# Mutating a minibinder against a DprA winged helix domain

The target was a DprA winged helix domain-containing protein from Desulfovibrionaceae.

Target sequence: MTSDMYDADESVAAIKPDGSLTQTAKDILRICEPPATEEDIARGLVRHFSQVQPMVRDMLHLGLLEDVHGRLGLTVLAREKLSA

Starting binder: SFVSKKAFEEGVRAFEEYVKANQGTPPDLSEEQIRNVIIIYAYYKDKFPEIPAQELLFDAEMFVVKEMPKISSMAEALAEAEEFIARKWRERLQ

Computed backbone of the complex, before any changes:
């Protein structure tokens, strides 16, 4: 790992270098119980919608969130990581 | 211009307060997009003065992120932005 990885805005990343969830990712997952929209996430985090959208996109690509009838819900992987 | 200079300048100050209310960080937007948020906010404030500034700014930002990339002119954007917020407030009131 490089120092750039530690400088890569851990506050916006979903997974730390050790494979555990960041606090922001945990907060997003908790908001999505029950399934929620990106708007709901931004409001719950008290963050700009524009800051939330990339984080959600990353979490979708990592398999932590999934589409549940047009809303975002937790995957099995996310539930396992959140309970660890 | 689509809003008066005074309305835009008031929008800038409202936007500064909006940044403070969102953990002191600016939105992840370009300068052009931020200008568009402010213009849309000023338009919203004129038409919906009863809605709190923080809500109008949130809705303006969401419109800029979600809808404006599909739209080629500011005149069309303002018409669509008005429908966007009217639909949302109609749902909130019901």
């Amino acid at each position: 790992m490089t120092s750039d990885m530690y400088d890569a805005d851990e506050s916006v990343a979903a997974i730390k270098p050790d494979g555990s969830l960041t606090q922001t990712a945990k907060d997003i997952l908790r908001i999505c119980e029950p399934p929620a929209t990106e708007e709901d996430i931004a409001r719950g985090l008290v963050r700009h919608f524009s800051q939330v959208q990339p984080m959600v996109r990353d979490m979708l690509h990592l398999g932590l969130l999934e589409d549940v009838h047009g809303r975002l819900g937790l995957t099995v992987l996310a539930r396992e990581k959140l309970s660890a | 211009s689509f809003v008066s200079k005074k309305a835009f300048e008031e929008g800038v100050r409202a936007f500064e307060e909006y940044v403070k209310a969102n953990q002191g960080t600016p939105p992840d937007l370009s300068e052009e997009q931020i200008r568009n948020v402010i213009i849309i906010y000023a338009y919203y404030k004129d038409k919906f003065p009863e809605i709190p500034a923080q809500e109008l700014l949130f809705d303006a930002e969401m419109f800029v992120v979600k809808e404006m990339p599909k739209i080629s002119s500011m005149a069309e954007a303002l018409a669509e932005a008005e429908e966007f917020i009217a639909r949302k407030w109609r749902e909130r009131l019901q």

All structures and binding effects described here were computed, and none was measured.

## 1. P26R

The starting design served as the first template. In one of its loops, P26 made a backbone hydrogen bond to target Q51. The predicted effect of P26R was strongly negative, and the variant could not be placed reliably on the target. Arginine can still make backbone bonds, so the trouble may have been its long, positive side chain near target R47.

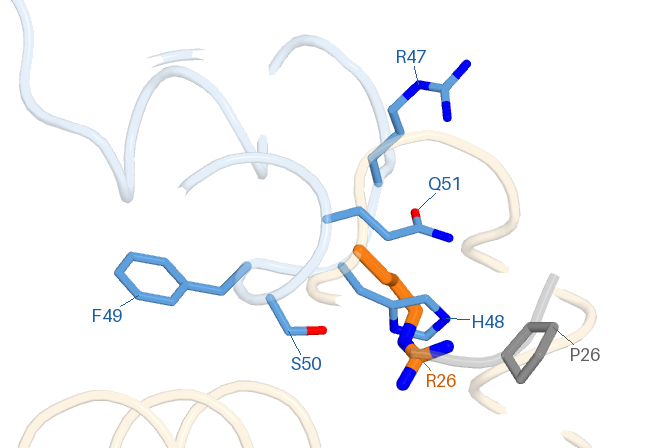
P26R overlaid on the template's pose, with the old side chain in gray, the new one in orange and target residues R47 to Q51 in blue. In every panel, a dashed line is a polar contact in that particular model; the text counts only contacts that most of the models share.

## 2. P27T

The next residue in the binder's loop, P27, rested against target H48. P27T was predicted to impair binding severely. No dependable bound structure emerged. Proline restricts the backbone and offers a compact nonpolar ring, and the more flexible, more polar threonine probably supplied neither feature.

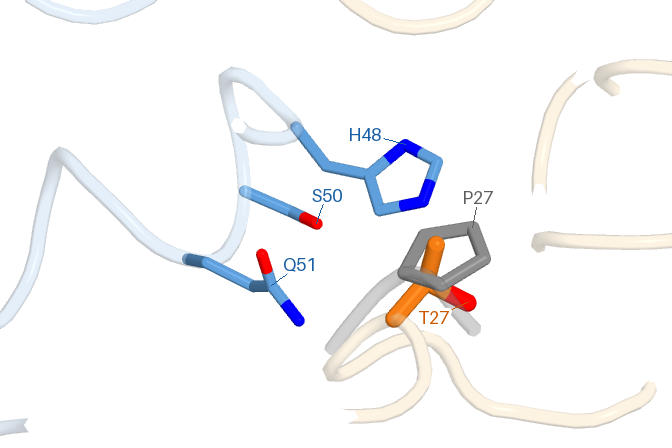
P27T overlaid on the template's pose, with target H48, S50 and Q51.

## 3. E61Q+V65F

Both mutations lay in binder helix 3. E61 hydrogen-bonded to target H48 and S50 and to the backbone of F49 and S50, while V65 packed against F49 and S50. The calculation strongly disfavored the pair and left the binding mode uncertain. Losing the charge could have weakened the hydrogen bonds, or phenylalanine could have crowded the interface; this variant could not distinguish the two.

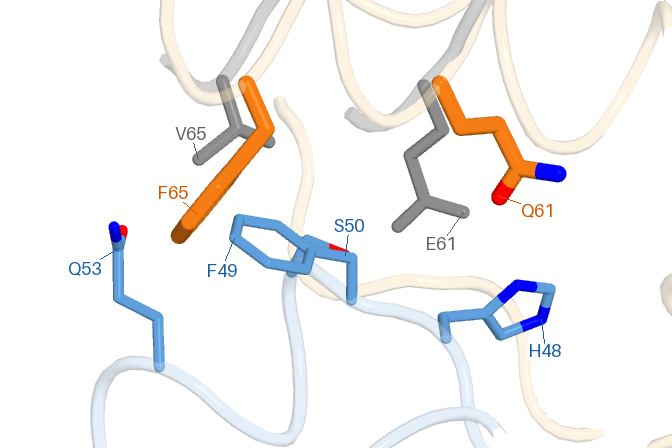
E61Q+V65F overlaid on the template's pose, with target H48, F49, S50 and Q53.

## 4. P27L

P27L put leucine in place of the binder's loop proline that touched target H48. By the model, this variant was far less likely to bind, and it had no reliable pose. Since a polar and a nonpolar replacement had both fared badly, the position probably depended on proline's shape or rigidity more than on hydrophobicity.

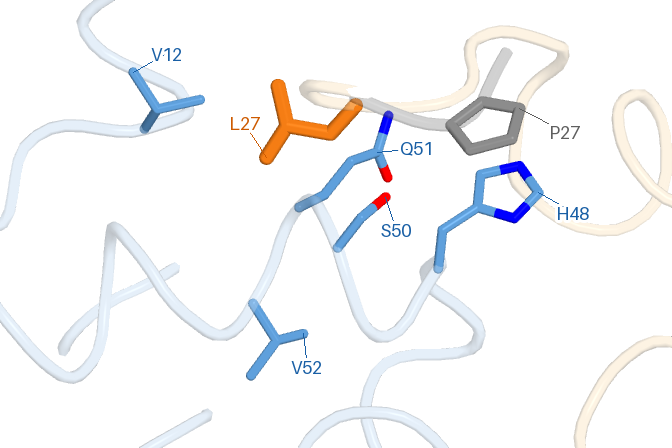
P27L overlaid on the template's pose, with target V12, H48, S50, Q51 and V52.

## 5. P26Q

Here glutamine replaced binder P26, the loop residue whose backbone bonded to target Q51. P26Q came out ahead in the prediction and became the template. The backbone bond remained, and binder F58 gained a contact with target F49. Proline was evidently dispensable here, and a neutral side chain may have let the loop settle without arginine's charge and length.

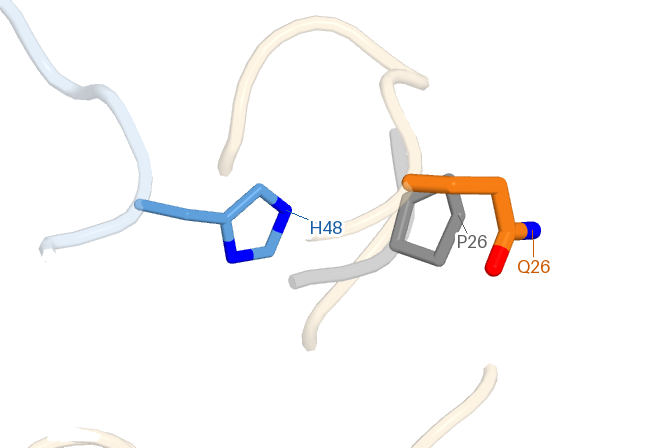
Close-up of P26Q with target H48.

## 6. K88Q+R92E

In binder helix 4, K88 formed a salt bridge with target E39, and R92 lay near the similarly charged target R43. Together, K88Q+R92E had a large negative predicted effect. The model found no convincing complex. Any relief of repulsion from R43 may have been outweighed by losing the salt bridge and adding an acid near E39, although neither mutation was tested alone.

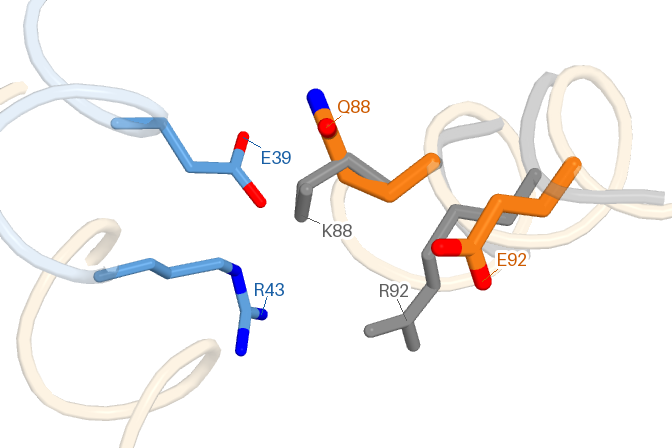
K88Q+R92E overlaid on the template's pose, with target E39 and R43.

## 7. D28N+Q33E

Binder D28, in the loop, made a backbone hydrogen bond to target S50 and packed against S50 and Q51. Q33, in helix 2, had no consistent target contact. The calculation favored D28N+Q33E, and both mutations were carried forward. N28 kept the aspartate's contacts, and E33 stayed clear of the target. A neutral amide may be easier to bury at the interface, but the contacts did not explain the gain or show which mutation caused it.

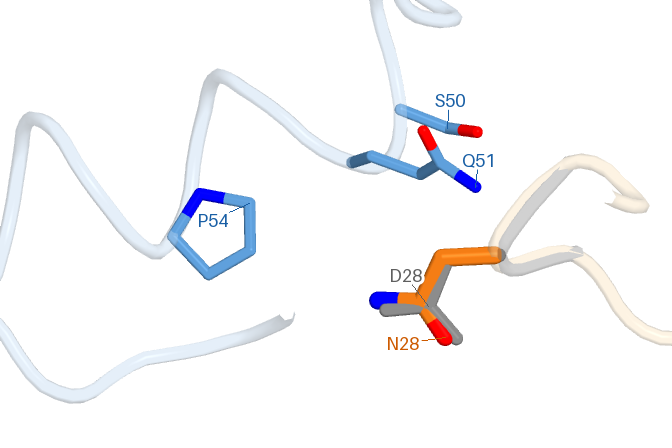
Close-up of D28N with target S50, Q51 and P54.

## 8. Q23D+D59W

The binder's loop residue Q23 hydrogen-bonded to the backbone of target L45 and V46, and D59 in helix 3 sat near another acid, target E39. Q23D+D59W came out far behind in the prediction. W59 formed a hydrogen bond to E39, but D23 only grazed V46, and binder N28 lost its packing against target Q51. The new bond apparently could not offset the losses in the loop.

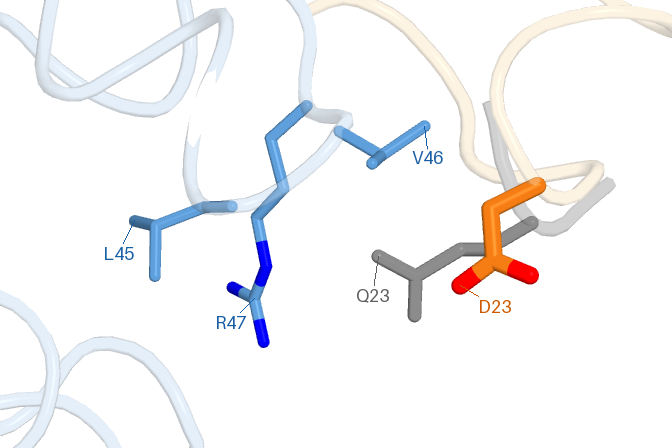
Close-up of Q23D with target L45, V46 and R47.

## 9. Q23D

This variant changed only binder Q23, the partner of the target backbone at L45 and V46. Q23D was predicted to impair binding greatly. D23 made no lasting contact, and binder E61 lost its bond to the backbone of target F49. Aspartate is shorter than glutamine and cannot donate hydrogen bonds to backbone carbonyls, which probably explains the loss. This mutation was enough to account for the previous result.

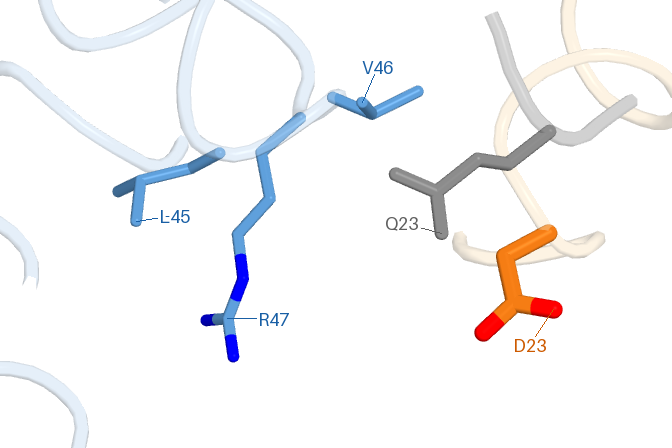
Q23D as a single mutation, with target L45, V46 and R47.

## 10. N22F

Binder N22, in the same loop, lay against target H48. The predicted effect of N22F was negative. The ring touched target V46, R47 and H48, and binder V65 reached target Q53, but Q23 lost its bonds to the target backbone and N28 slipped off Q51. The added bulk seemed to displace the loop, trading well-aligned hydrogen bonds for broader packing.

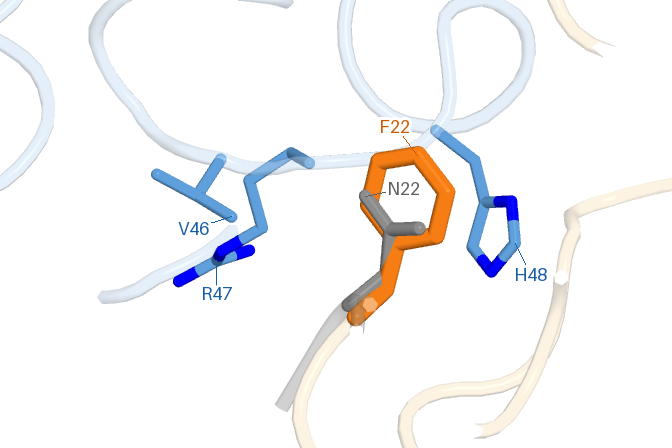
Close-up of N22F with target V46, R47 and H48.

## 11. N22G

N22G removed the side chain with which binder N22 touched target H48. The model rated the variant much less likely to bind and gave no trustworthy pose. Glycine would give up that packing and loosen the loop. Taken with N22F, this suggested that a side chain of moderate size fitted best.

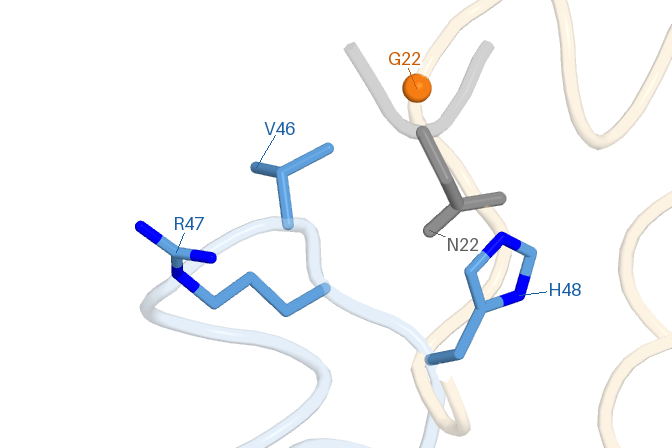
N22G overlaid on the template's pose, with target V46, R47 and H48.

## 12. E61Q

In the template, binder E61 both packed against and hydrogen-bonded to target H48 and S50, and also bonded to the backbone of F49 and S50. On its own, E61Q was heavily disfavored by the calculation. Its position on the target was unresolved. Glutamine nearly matches glutamate in size, so the charged carboxylate was probably what mattered: both its oxygens accept hydrogen bonds, which suits the backbone NH groups exposed at the start of a helix.

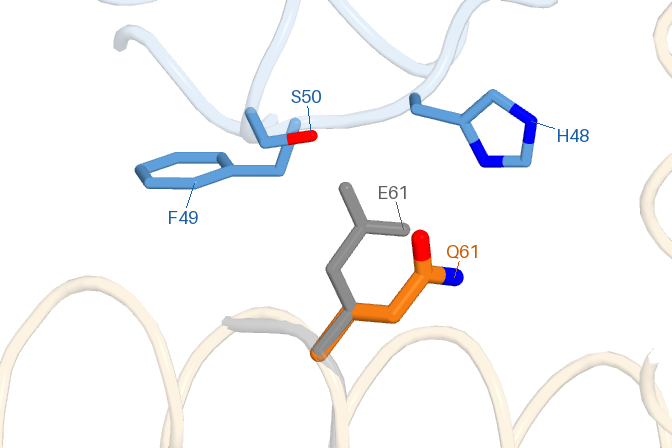
E61Q overlaid on the template's pose, with target H48, F49 and S50.

## 13. A21Y

A21, in binder helix 1, only brushed target V46. A21Y left predicted binding essentially unchanged and was not kept. Tyrosine packed against V46, binder N22 reached target R47, and binder D59 formed a salt bridge with target R43. These extra contacts brought no clear benefit, perhaps because they lay at the exposed rim of the interface.

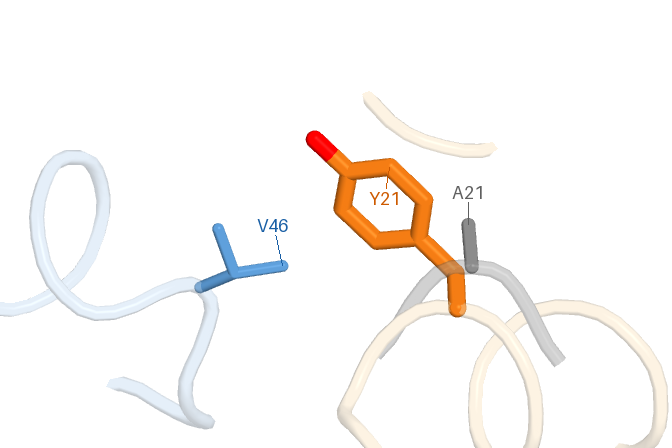
Close-up of A21Y with target V46.

## 14. E61H

Histidine replaced binder E61, the helix 3 residue at the center of the hydrogen bonds to target H48, F49 and S50. The variant fell far behind in the prediction, with no credible docking arrangement. A rigid, largely neutral imidazole probably could not reproduce the carboxylate's reach or accept the same bonds, in keeping with E61Q.

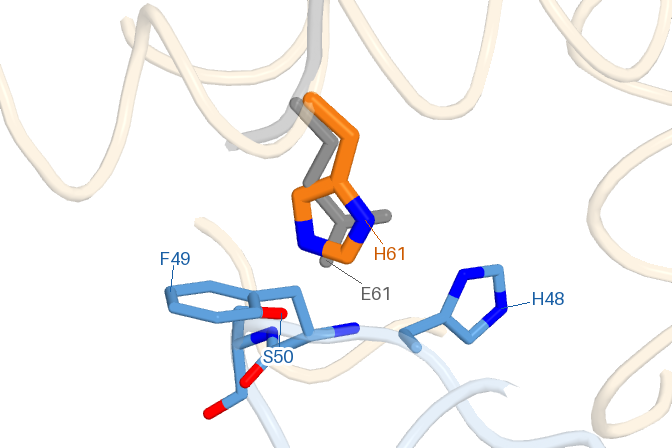
E61H overlaid on the template's pose, with target H48, F49 and S50.

## 15. N22F+Q23D

This pair changed neighboring residues in the binder's loop: N22, which touched target H48, and Q23, which bonded to the backbone of target L45 and V46. It was predicted to impair binding, though less severely than Q23D alone. F22 again spread across V46, R47 and H48, while D23 had no persistent contact. The ring's packing may have partly compensated for the missing hydrogen bonds.

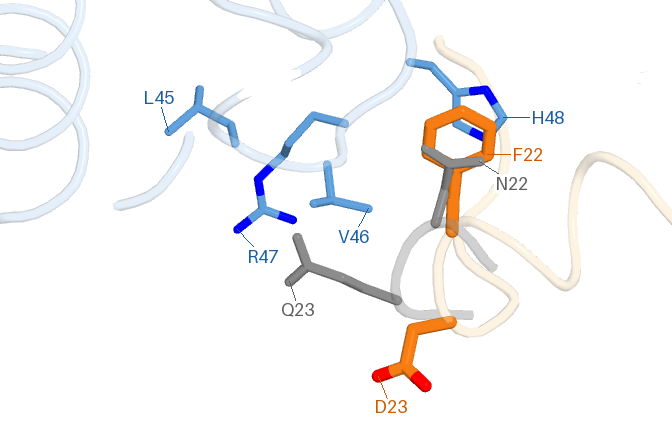
Close-up of N22F+Q23D with target L45, V46, R47 and H48.

## 16. N36I

N36, in binder helix 2, had no stable contact with the target. The predicted effect of N36I was positive, and the variant became the template. I36 did not engage the target either, although binder D59 no longer sat near the like-charged target E39. Isoleucine may have improved the binder's internal packing, but the contacts offered no direct explanation.

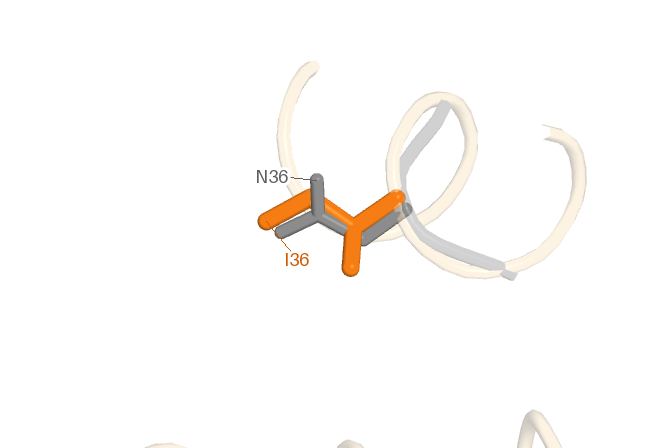
Close-up of N36I, with no target residue near enough to be drawn.

## 17. F58A

F58 projected from binder helix 3 onto target E39, A42, R43 and F49. By the model, F58A was much less likely to bind. Alanine made no sustained target contact, and a salt bridge that binder R92 had formed with E39 in the template disappeared. The ring had probably covered a nonpolar patch made of A42, F49 and the carbon chains of the charged residues, which a methyl group could not reach.

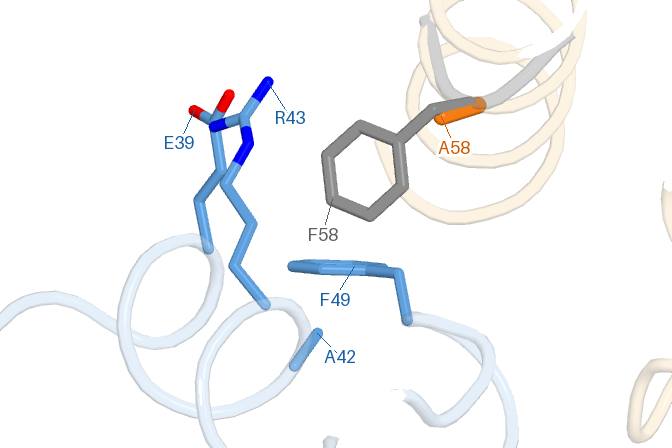
Close-up of F58A with target E39, A42, R43 and F49.

## 18. N22K+E61R

These mutations replaced binder N22, the loop residue against target H48, and E61, the helix 3 residue bonded to target H48, F49 and S50. The calculation strongly disfavored the combination and produced no well-defined complex. Arginine donates hydrogen bonds where glutamate accepted them, so E61R was a plausible cause. Lysine near target R47 might also have contributed, and their effects were not separated.

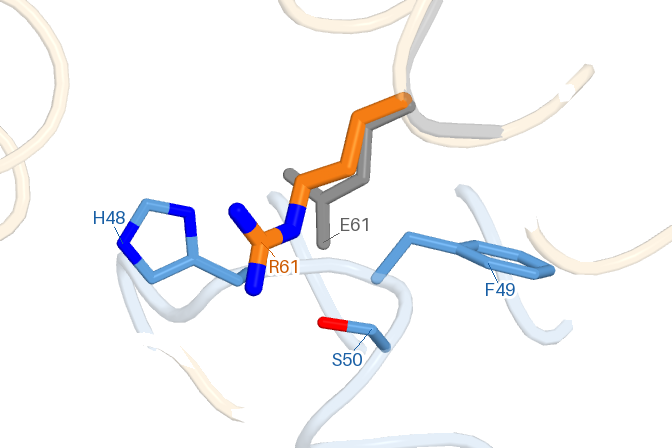
N22K+E61R overlaid on the template's pose, with target H48, F49 and S50.

## The resulting design

The best design carried P26Q+D28N+Q33E+N36I. It came out far ahead of the start in the prediction, with a confidently modelled interface.

Final binder: SFVSKKAFEEGVRAFEEYVKANQGTQPNLSEEEIRIVIIIYAYYKDKFPEIPAQELLFDAEMFVVKEMPKISSMAEALAEAEEFIARKWRERLQ

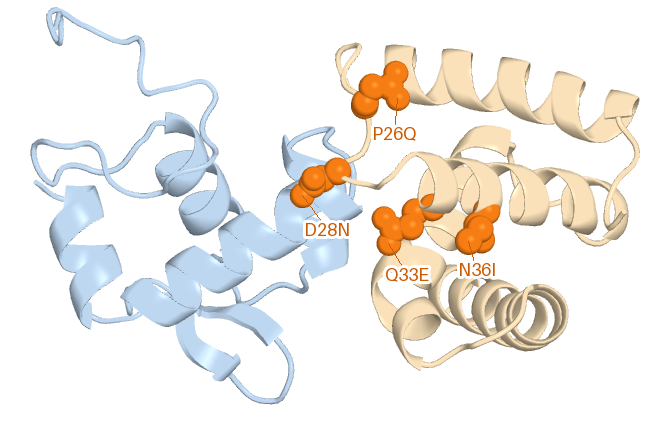
The whole final complex, with the target in pale blue, the binder in pale orange and the side chains that differ from the start as orange spheres.

## What the target wants from a binder

The predictions favored a binder that grips the target from L45 to Q51 with precisely placed polar groups. They called for glutamate at binder position 61, facing H48, F49 and S50, and glutamine at 23, reaching the backbone of L45 and V46. Beside target H48, they preferred proline at 27 and the moderately sized asparagine at 22. Binder Y18, T25 and L29 also contacted this stretch but were never varied.

Next to it, the model favored a large nonpolar side chain, phenylalanine, at binder position 58, over target A42 and F49. Binder M62, V65 and K66 added packing against F49. Salt bridges from binder K88 and R92 to target E39, and from binder E55 to target R43, completed the interface, though their individual worth was not isolated.

The predicted gains left these contacts intact: neutral glutamine at 26, asparagine at 28 together with glutamate at 33, and isoleucine at 36, away from the target. The predictions argued against replacing E61 or P27, shrinking F58, or changing K88 and R92 together to a neutral and an acidic residue. They also disfavored aspartate at 23, arginine at 26, and either glycine or phenylalanine at 22. Extra contacts at the rim did not improve predicted binding, and they lowered it when they came at the expense of hydrogen bonds to the target's backbone.